# Fitting a minibinder to an OmpR/PhoB-type protein

The starting design is a 67-residue minibinder with three helices. Its first two helices lie against a helical face of the target, an OmpR/PhoB-type domain-containing protein from an Actinomycetes bacterium. A long, acidic binder loop then runs alongside the target's loops and leads into the third helix. Every structure and binding verdict here is computed, not measured.

Target: MRAPVEAPTIEGKSCSRCGVVKPLSAFYRSAKGPMGRQRWCKMCQAEVKAAAAVKYPEIARSARRVRYEKAGGYKGKIERLTSLDKGKIAFREAVAKGPVSRAYWLLDIPPSQLPVVEKLVRSPRGETDLDSLLALFSALPTRQDRGKRLRWVVLHLRKRFAGTGYTIHSLGYGKGYRLGPIEAAP

Starting design: SDKELAKEAMKEAKKKFIGKKNVTVEDVFEVFGLFLYDPDDDYYEYDPDEIREMAKKALEKIKKLSQ

Backbone model:
Amino acid sequence: MRAPVEAPTIEGKSCSRCGVVKPLSAFYRSAKGPMGRQRWCKMCQAEVKAAAAVKYPEIARSARRVRYEKAGGYKGKIERLTSLDKGKIAFREAVAKGPVSRAYWLLDIPPSQLPVVEKLVRSPRGETDLDSLLALFSALPTRQDRGKRLRWVVLHLRKRFAGTGYTIHSLGYGKGYRLGPIEAAP
Amino acid sequence: SDKELAKEAMKEAKKKFIGKKNVTVEDVFEVFGLFLYDPDDDYYEYDPDEIREMAKKALEKIKKLSQ
Repeated sequence: MRAPVEAPTIEGKSCSRCGVVKPLSAFYRSAKGPMGRQRWCKMCQAEVKAAAAVKYPEIARSARRVRYEKAGGYKGKIERLTSLDKGKIAFREAVAKGPVSRAYWLLDIPPSQLPVVEKLVRSPRGETDLDSLLALFSALPTRQDRGKRLRWVVLHLRKRFAGTGYTIHSLGYGKGYRLGPIEAAP
Repeated sequence: SDKELAKEAMKEAKKKFIGKKNVTVEDVFEVFGLFLYDPDDDYYEYDPDEIREMAKKALEKIKKLSQ
């Protein structure tokens, strides 16, 4: 069952973990929660899970395998990719009329990757320095772990934006990233 | 179903924690979260408080099995 799309004048709720008021789209859907949403925002849930995955890597691998099978395996993956293609078309239409900050929700960006996109779209020219992006992964114990996770996220975001006319540009080694049009100079 | 994911989480928690000292509810909660929250899903049956209650019950069982 799919949750209905809310009106653009965003109702908000407070995340019970970080305290920040966020639009409903920043929370996973839940039958039991207030306004049909989970009590923690997507960023908080992703943060806690990422830290757990570093702490228990073999269990995280097992969980990914079990969830892959639950999601229908290869056939389920193809169905999700088809839905993403429709979102990319809608995204291209939306950015022709308005800012990327209103459009990226159409790409159904996984919650583990969403904090990076949100940080970039809210920053001037879509650029954010490396340290600010690494701070998004403060639950991870070392800078090296945070860097590996950020690079993983960027790789997957590049795939998510493929075909949209946008991508994640590197600003250079150690410098940071920018979300912007493919035709734009760094 | 998420109940099946919780059963898998319990299996892994038993393997990891039976016979171990100083296991906390938070440790078990983290294991359950690895199964019950997938960043690529849009809907979750259990909220964090429910998962914490599952973890408390699981820890009680693990302590009994460790005797």

Each round makes substitutions in the working design, the best so far, and is judged against it.

## The helical face and the neighbouring loop

Round 1. Would F29→W make the binder better?

Result: Probably not; predicted binding looks about the same. In the binder's second helix, F29 rests against target W40. Tryptophan keeps that contact and also reaches target V48, but the extra reach brings no clear benefit, so F29 stays.

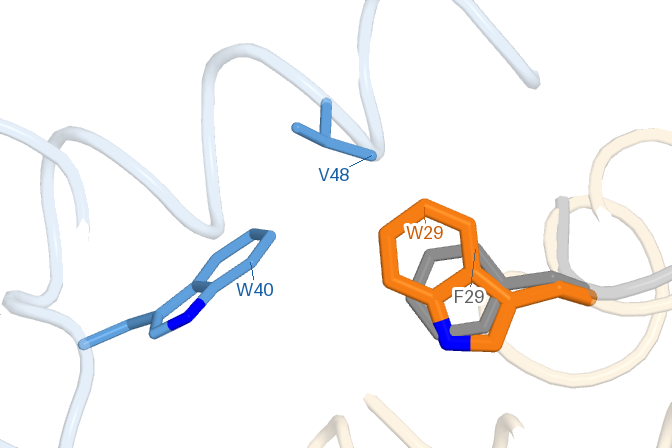
F29→W beside target W40 and V48, with the old side chain gray, the new one orange and target residues blue. Here and below, any dashes link polar atoms that lie close in one sampled model; the text follows the consensus of the predictions, so the two can differ.

Round 2. True or false: K16→H with D41→E would cost the binder some binding.

Result: False; it is predicted to gain, and both substitutions enter the working design. In the first helix, H16 keeps lysine's packing against target Y56 and I59 but gives up a salt bridge to E58. Loop position 41 only grazes the target before and after. The contacts don't explain the gain, and neither substitution can be credited alone.

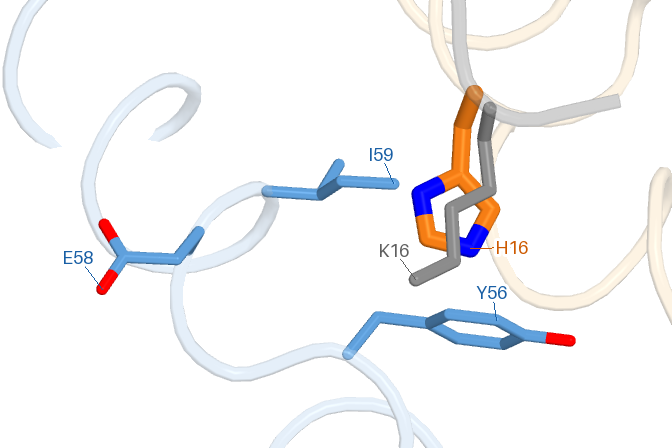
K16→H with target Y56, E58 and I59.

Round 3. Any binding penalty from L34→S, D42→S, Y43→R and Y44→E together?

Result: Yes, a large predicted penalty, with no reliable placement on the target. Binder L34, in the second helix, had nestled among target K49, A52, A53, I59 and A60, while loop residues 42 to 44 lay along target R29. Serine offers much less nonpolar surface than leucine, but with both regions altered, the cause remains open.

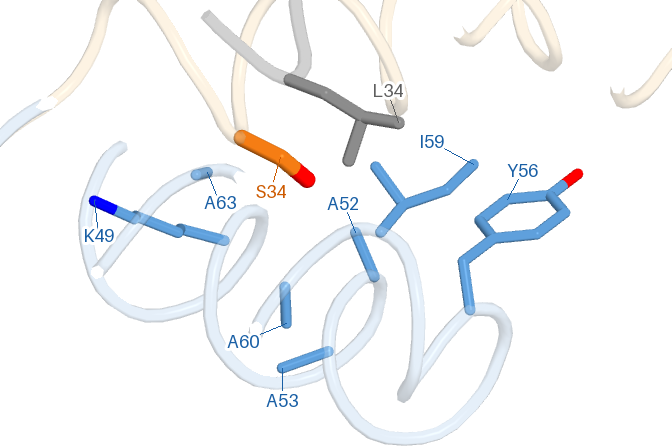
L34→S with target K49, A52, A53, I59 and A60.

Round 4. Is the variant with F29→Y and L34→Y predicted to be the better binder?

Result: No, it is predicted to be far worse, and no convincing complex emerges. Tyrosine may be too bulky for leucine's place against the target's alanines, or its hydroxyl may be unwelcome at position 29, near target W40.

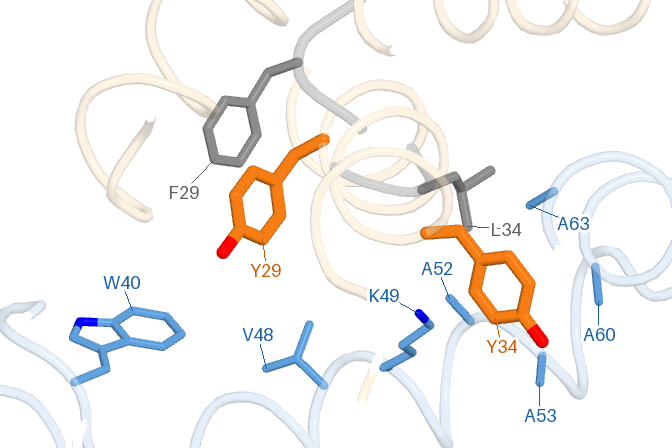
L34→Y and F29→Y with target W40, K49, A52, A53 and A60.

Round 5. With E4→Q, L5→H, F17→Y and F29→Y, is binding tightened or loosened?

Result: Greatly loosened, by the look of the prediction, and the binder's position is again uncertain. Binder E4 had no lasting contact, but L5 touched target R67 and K70, F17 touched Y56, and F29 touched W40. Those three all become more polar. F29→Y recurs from the previous round, which makes it a suspect, though it is never tested alone.

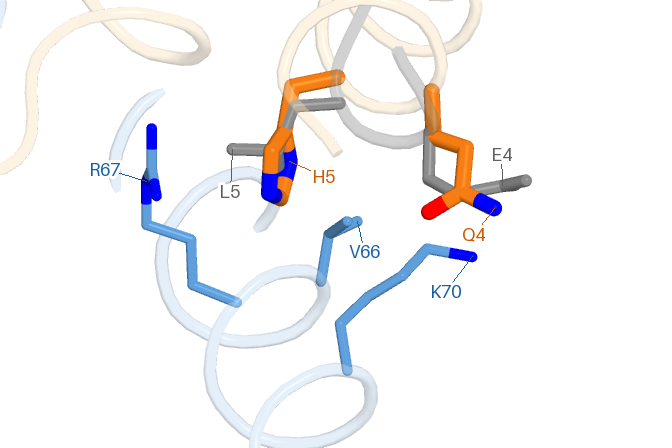
L5→H and E4→Q with target V66, R67 and K70.

## The loop's backbone and the second helix

Round 6. Would Y44→Q make the binder better?

Result: Probably, yes; predicted binding improves, and Q44 is carried forward. Like tyrosine, this loop glutamine packs against target Y28 and uses its backbone to hydrogen-bond with R29 and Q38. It also packs against Q38, so the slimmer side chain may fit better. The gain comes despite lost salt bridges from binder D38 and D47 to target R67 and R39, respectively.

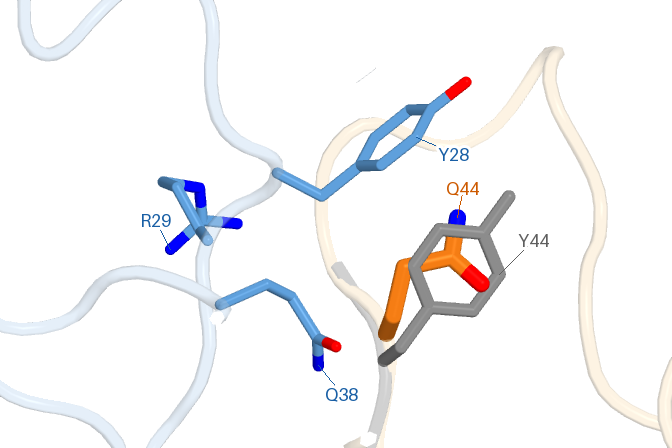
Y44→Q with target Y28, R29 and Q38.

Round 7. True or false: L34→E would cost the binder some binding.

Result: True; the predicted loss is large. Glutamate forms a salt bridge with target K49 and still touches I59 and A60, but loses leucine's packing against K49, A52 and A53. A charge pair apparently cannot replace a snug nonpolar fit. This time position 34 changes alone, so the loss traces to it.

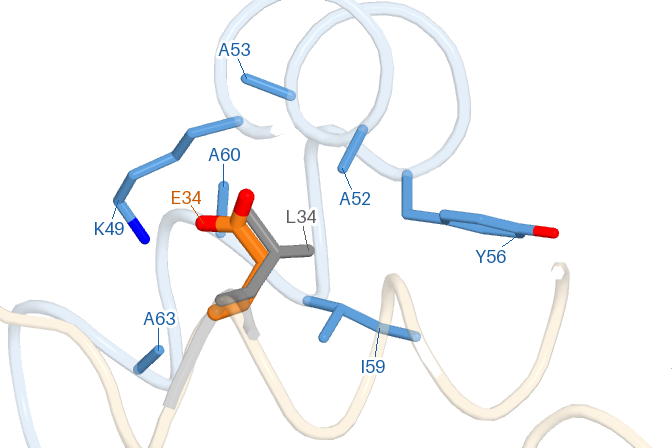
L34→E with target K49, A52, A53, I59 and A60.

Round 8. Any binding penalty from Y43→E?

Result: None predicted, and no bonus either, so Y43 stays. The tyrosine lies across target R29, S30 and A31, whereas glutamate only brushes Y28 and R29. Binder D42 loses its bonds to R29, while binder Y37, D38 and P39 gain bonds elsewhere. Those shifts may compensate for the missing ring.

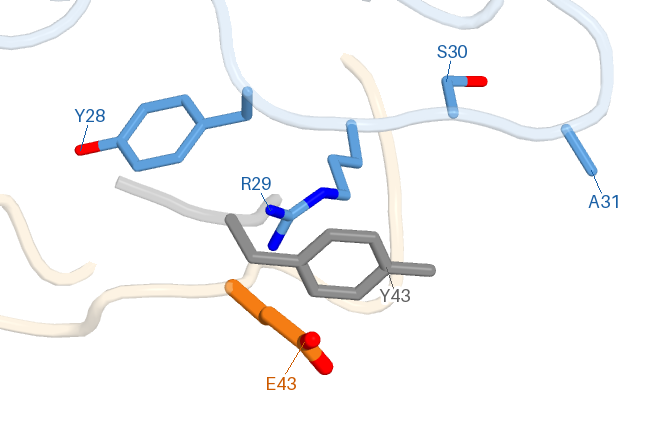
Y43→E with target Y28, R29, S30 and A31.

## Around the edges of the interface

Round 9. Is the variant with V31→W, P39→L, E41→R and E50→D predicted to be the better binder?

Result: No, it is predicted to be much worse. W31 keeps valine's contacts with target Y56 and I59, but the other three new residues make no stable contact. Gone are binder P39's contacts with target Y28 and K49, and the salt bridge from third-helix E50 to target K32. Removing proline may loosen the loop, and arginine may suit this basic surface poorly, but the effects cannot be separated.

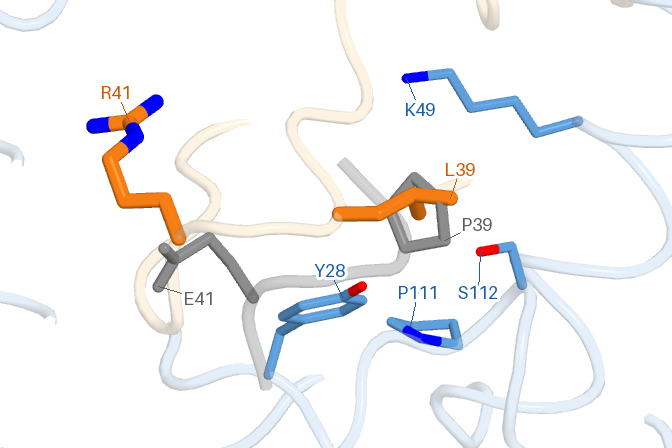
P39→L and E41→R with target Y28, K49, P111 and S112.

Round 10. With E8→D, is binding tightened or loosened?

Result: Seemingly neither, in the prediction, so E8 remains. This first-helix residue trades packing against target V66 for a salt bridge with K70. Binder E4 also pairs with K70 while D2 lets go, suggesting that the acids here are largely interchangeable partners.

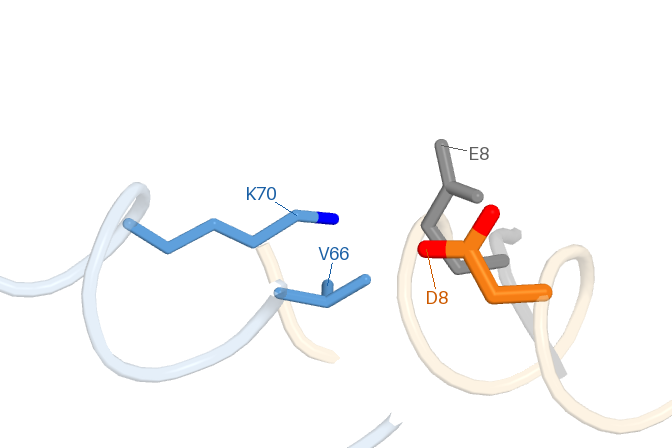
E8→D with target V66 and K70.

## Side chains along the second helix and loop

Round 11. Would G33→H make the binder better?

Result: Probably, yes; predicted binding improves, and H33 joins the working design. Glycine, in the second helix, hardly reaches target K49. Histidine packs against V48 and K49 and hydrogen-bonds to Q45, plausibly filling vacant space, although binder L34 and Y37 each give up a contact with K49.

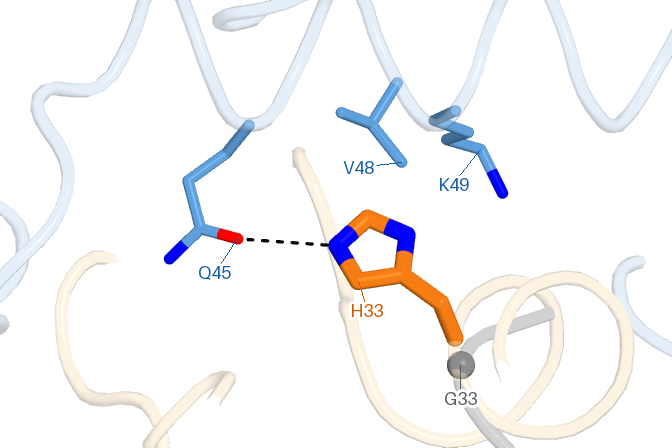
G33→H with target Q45, V48 and K49.

Round 12. True or false: V31→I would cost the binder some binding.

Result: False; predicted binding is retained but not improved, so V31 stays. Both branched side chains sit against target Y56 and I59. Neighbouring binder L34 loses its contact with I59, so the extra carbon may simply redistribute the packing.

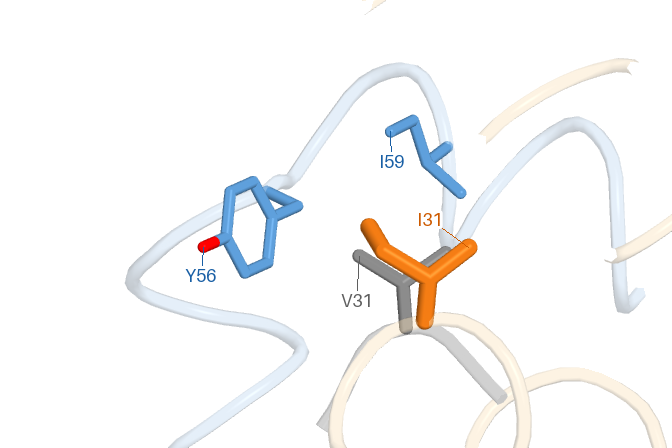
V31→I with target Y56 and I59.

Round 13. Any binding penalty from Y43→F?

Result: None expected, and no bonus either. Phenylalanine covers the same target residues, R29, S30 and A31, so the hydroxyl appears dispensable. The working design keeps Y43.

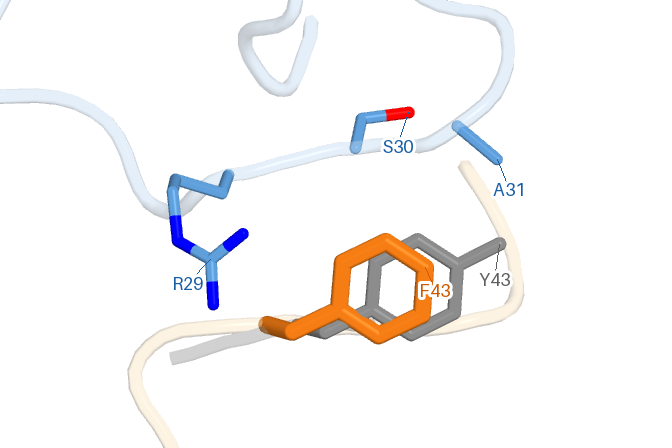
Y43→F with target R29, S30 and A31.

Round 14. Is the variant with H33→I and D47→T predicted to be the better binder?

Result: No, it is predicted to be comparable, and the pair is not adopted. I33 keeps the packing against target V48 and K49 without the hydrogen bond to Q45. In the loop, T47 touches target K32, where aspartate had contacted R39. Filling the space at position 33 may matter more than the hydrogen bond, though the second substitution blurs that reading.

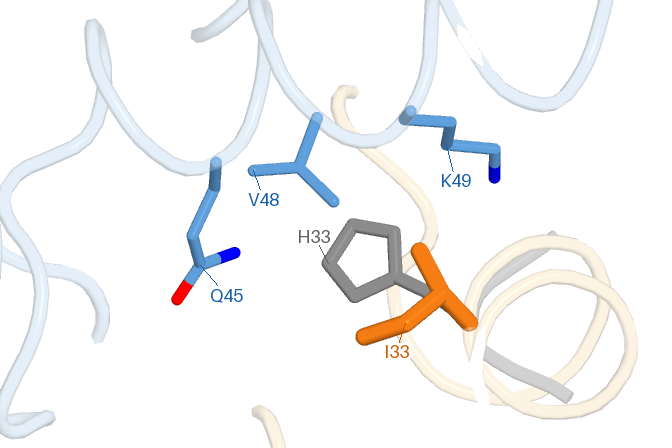
H33→I with target Q45, V48 and K49.

## The loop and its surroundings

Round 15. With E30→L, Y37→F, D42→E and Y43→F, is binding tightened or loosened?

Result: Tightened, by the look of the prediction, and all four are carried forward. In the second helix, L30 keeps the packing against target A52 and Y56 but drops a salt bridge to K55. F37 loses tyrosine's hydrogen bond to target Y28 and its contact with A46, while its backbone gains bonds to K49 and R67.

The longer E42 keeps the backbone pairing with target R29 and the salt bridge to K42, and swaps its other salt bridge from R29 to R37. F43 now touches only R29. Y43→F was neutral alone, so the gain probably involves the other three, in unknown shares.

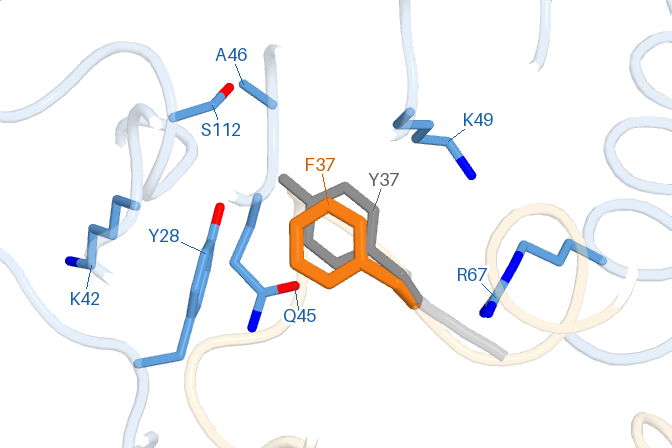
Y37→F with target Y28, Q45, A46, K49 and R67.

Round 16. Would D40→E with Y46→T make the binder better?

Result: Probably not; predicted binding looks much the same, and neither loop substitution is kept. D40 only skims target P110 to S112, whereas E40 packs against P110 and hydrogen-bonds to S112. Position 46 keeps its bond to target Q38, which uses the binder's backbone and so needs no ring.

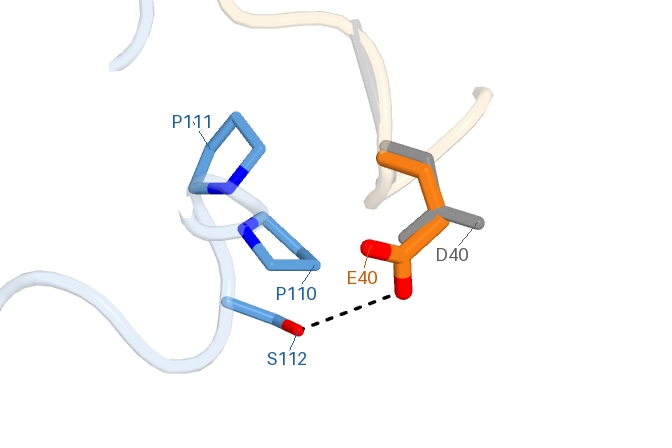
D40→E with target P110, P111 and S112.

## What the target wants

The best design comes from round 15. It carries K16→H, E30→L, G33→H, Y37→F, D41→E, D42→E, Y43→F and Y44→Q, and is predicted to bind far better than the start, with a confidently modelled interface.

Final design: SDKELAKEAMKEAKKHFIGKKNVTVEDVFLVFHLFLFDPDEEFQEYDPDEIREMAKKALEKIKKLSQ

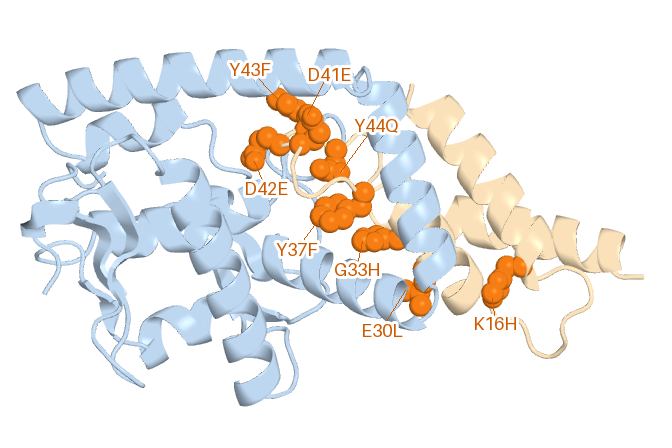
The final complex, with the target pale blue, the binder pale orange and side chains that differ from the start as orange spheres.

The predictions favor a nonpolar centre on the binder's second helix. That means leucine at 34 against target A52, A53, I59 and A60, valine or isoleucine at 31 against Y56 and I59, and phenylalanine or tryptophan at 29 against W40. Position 33 does better with a side chain that reaches target V48 and K49, such as histidine, than with glycine.

In the loop, they favor glutamine over tyrosine at 44, with the backbone of binder 42 and 44 paired to target R29. Position 43 is tolerant. The best design also sets F37 against target Y28, Q45 and K49, and its acids at 27, 38, 42, 49 and 50 meet the target's lysines and arginines, although an added salt bridge is no guarantee of a predicted gain.

The clearest thing to avoid is glutamate in place of L34. Serine or tyrosine there, tyrosine at 29 and loss of P39 also warrant caution, though each appears only in combinations predicted to bind far worse.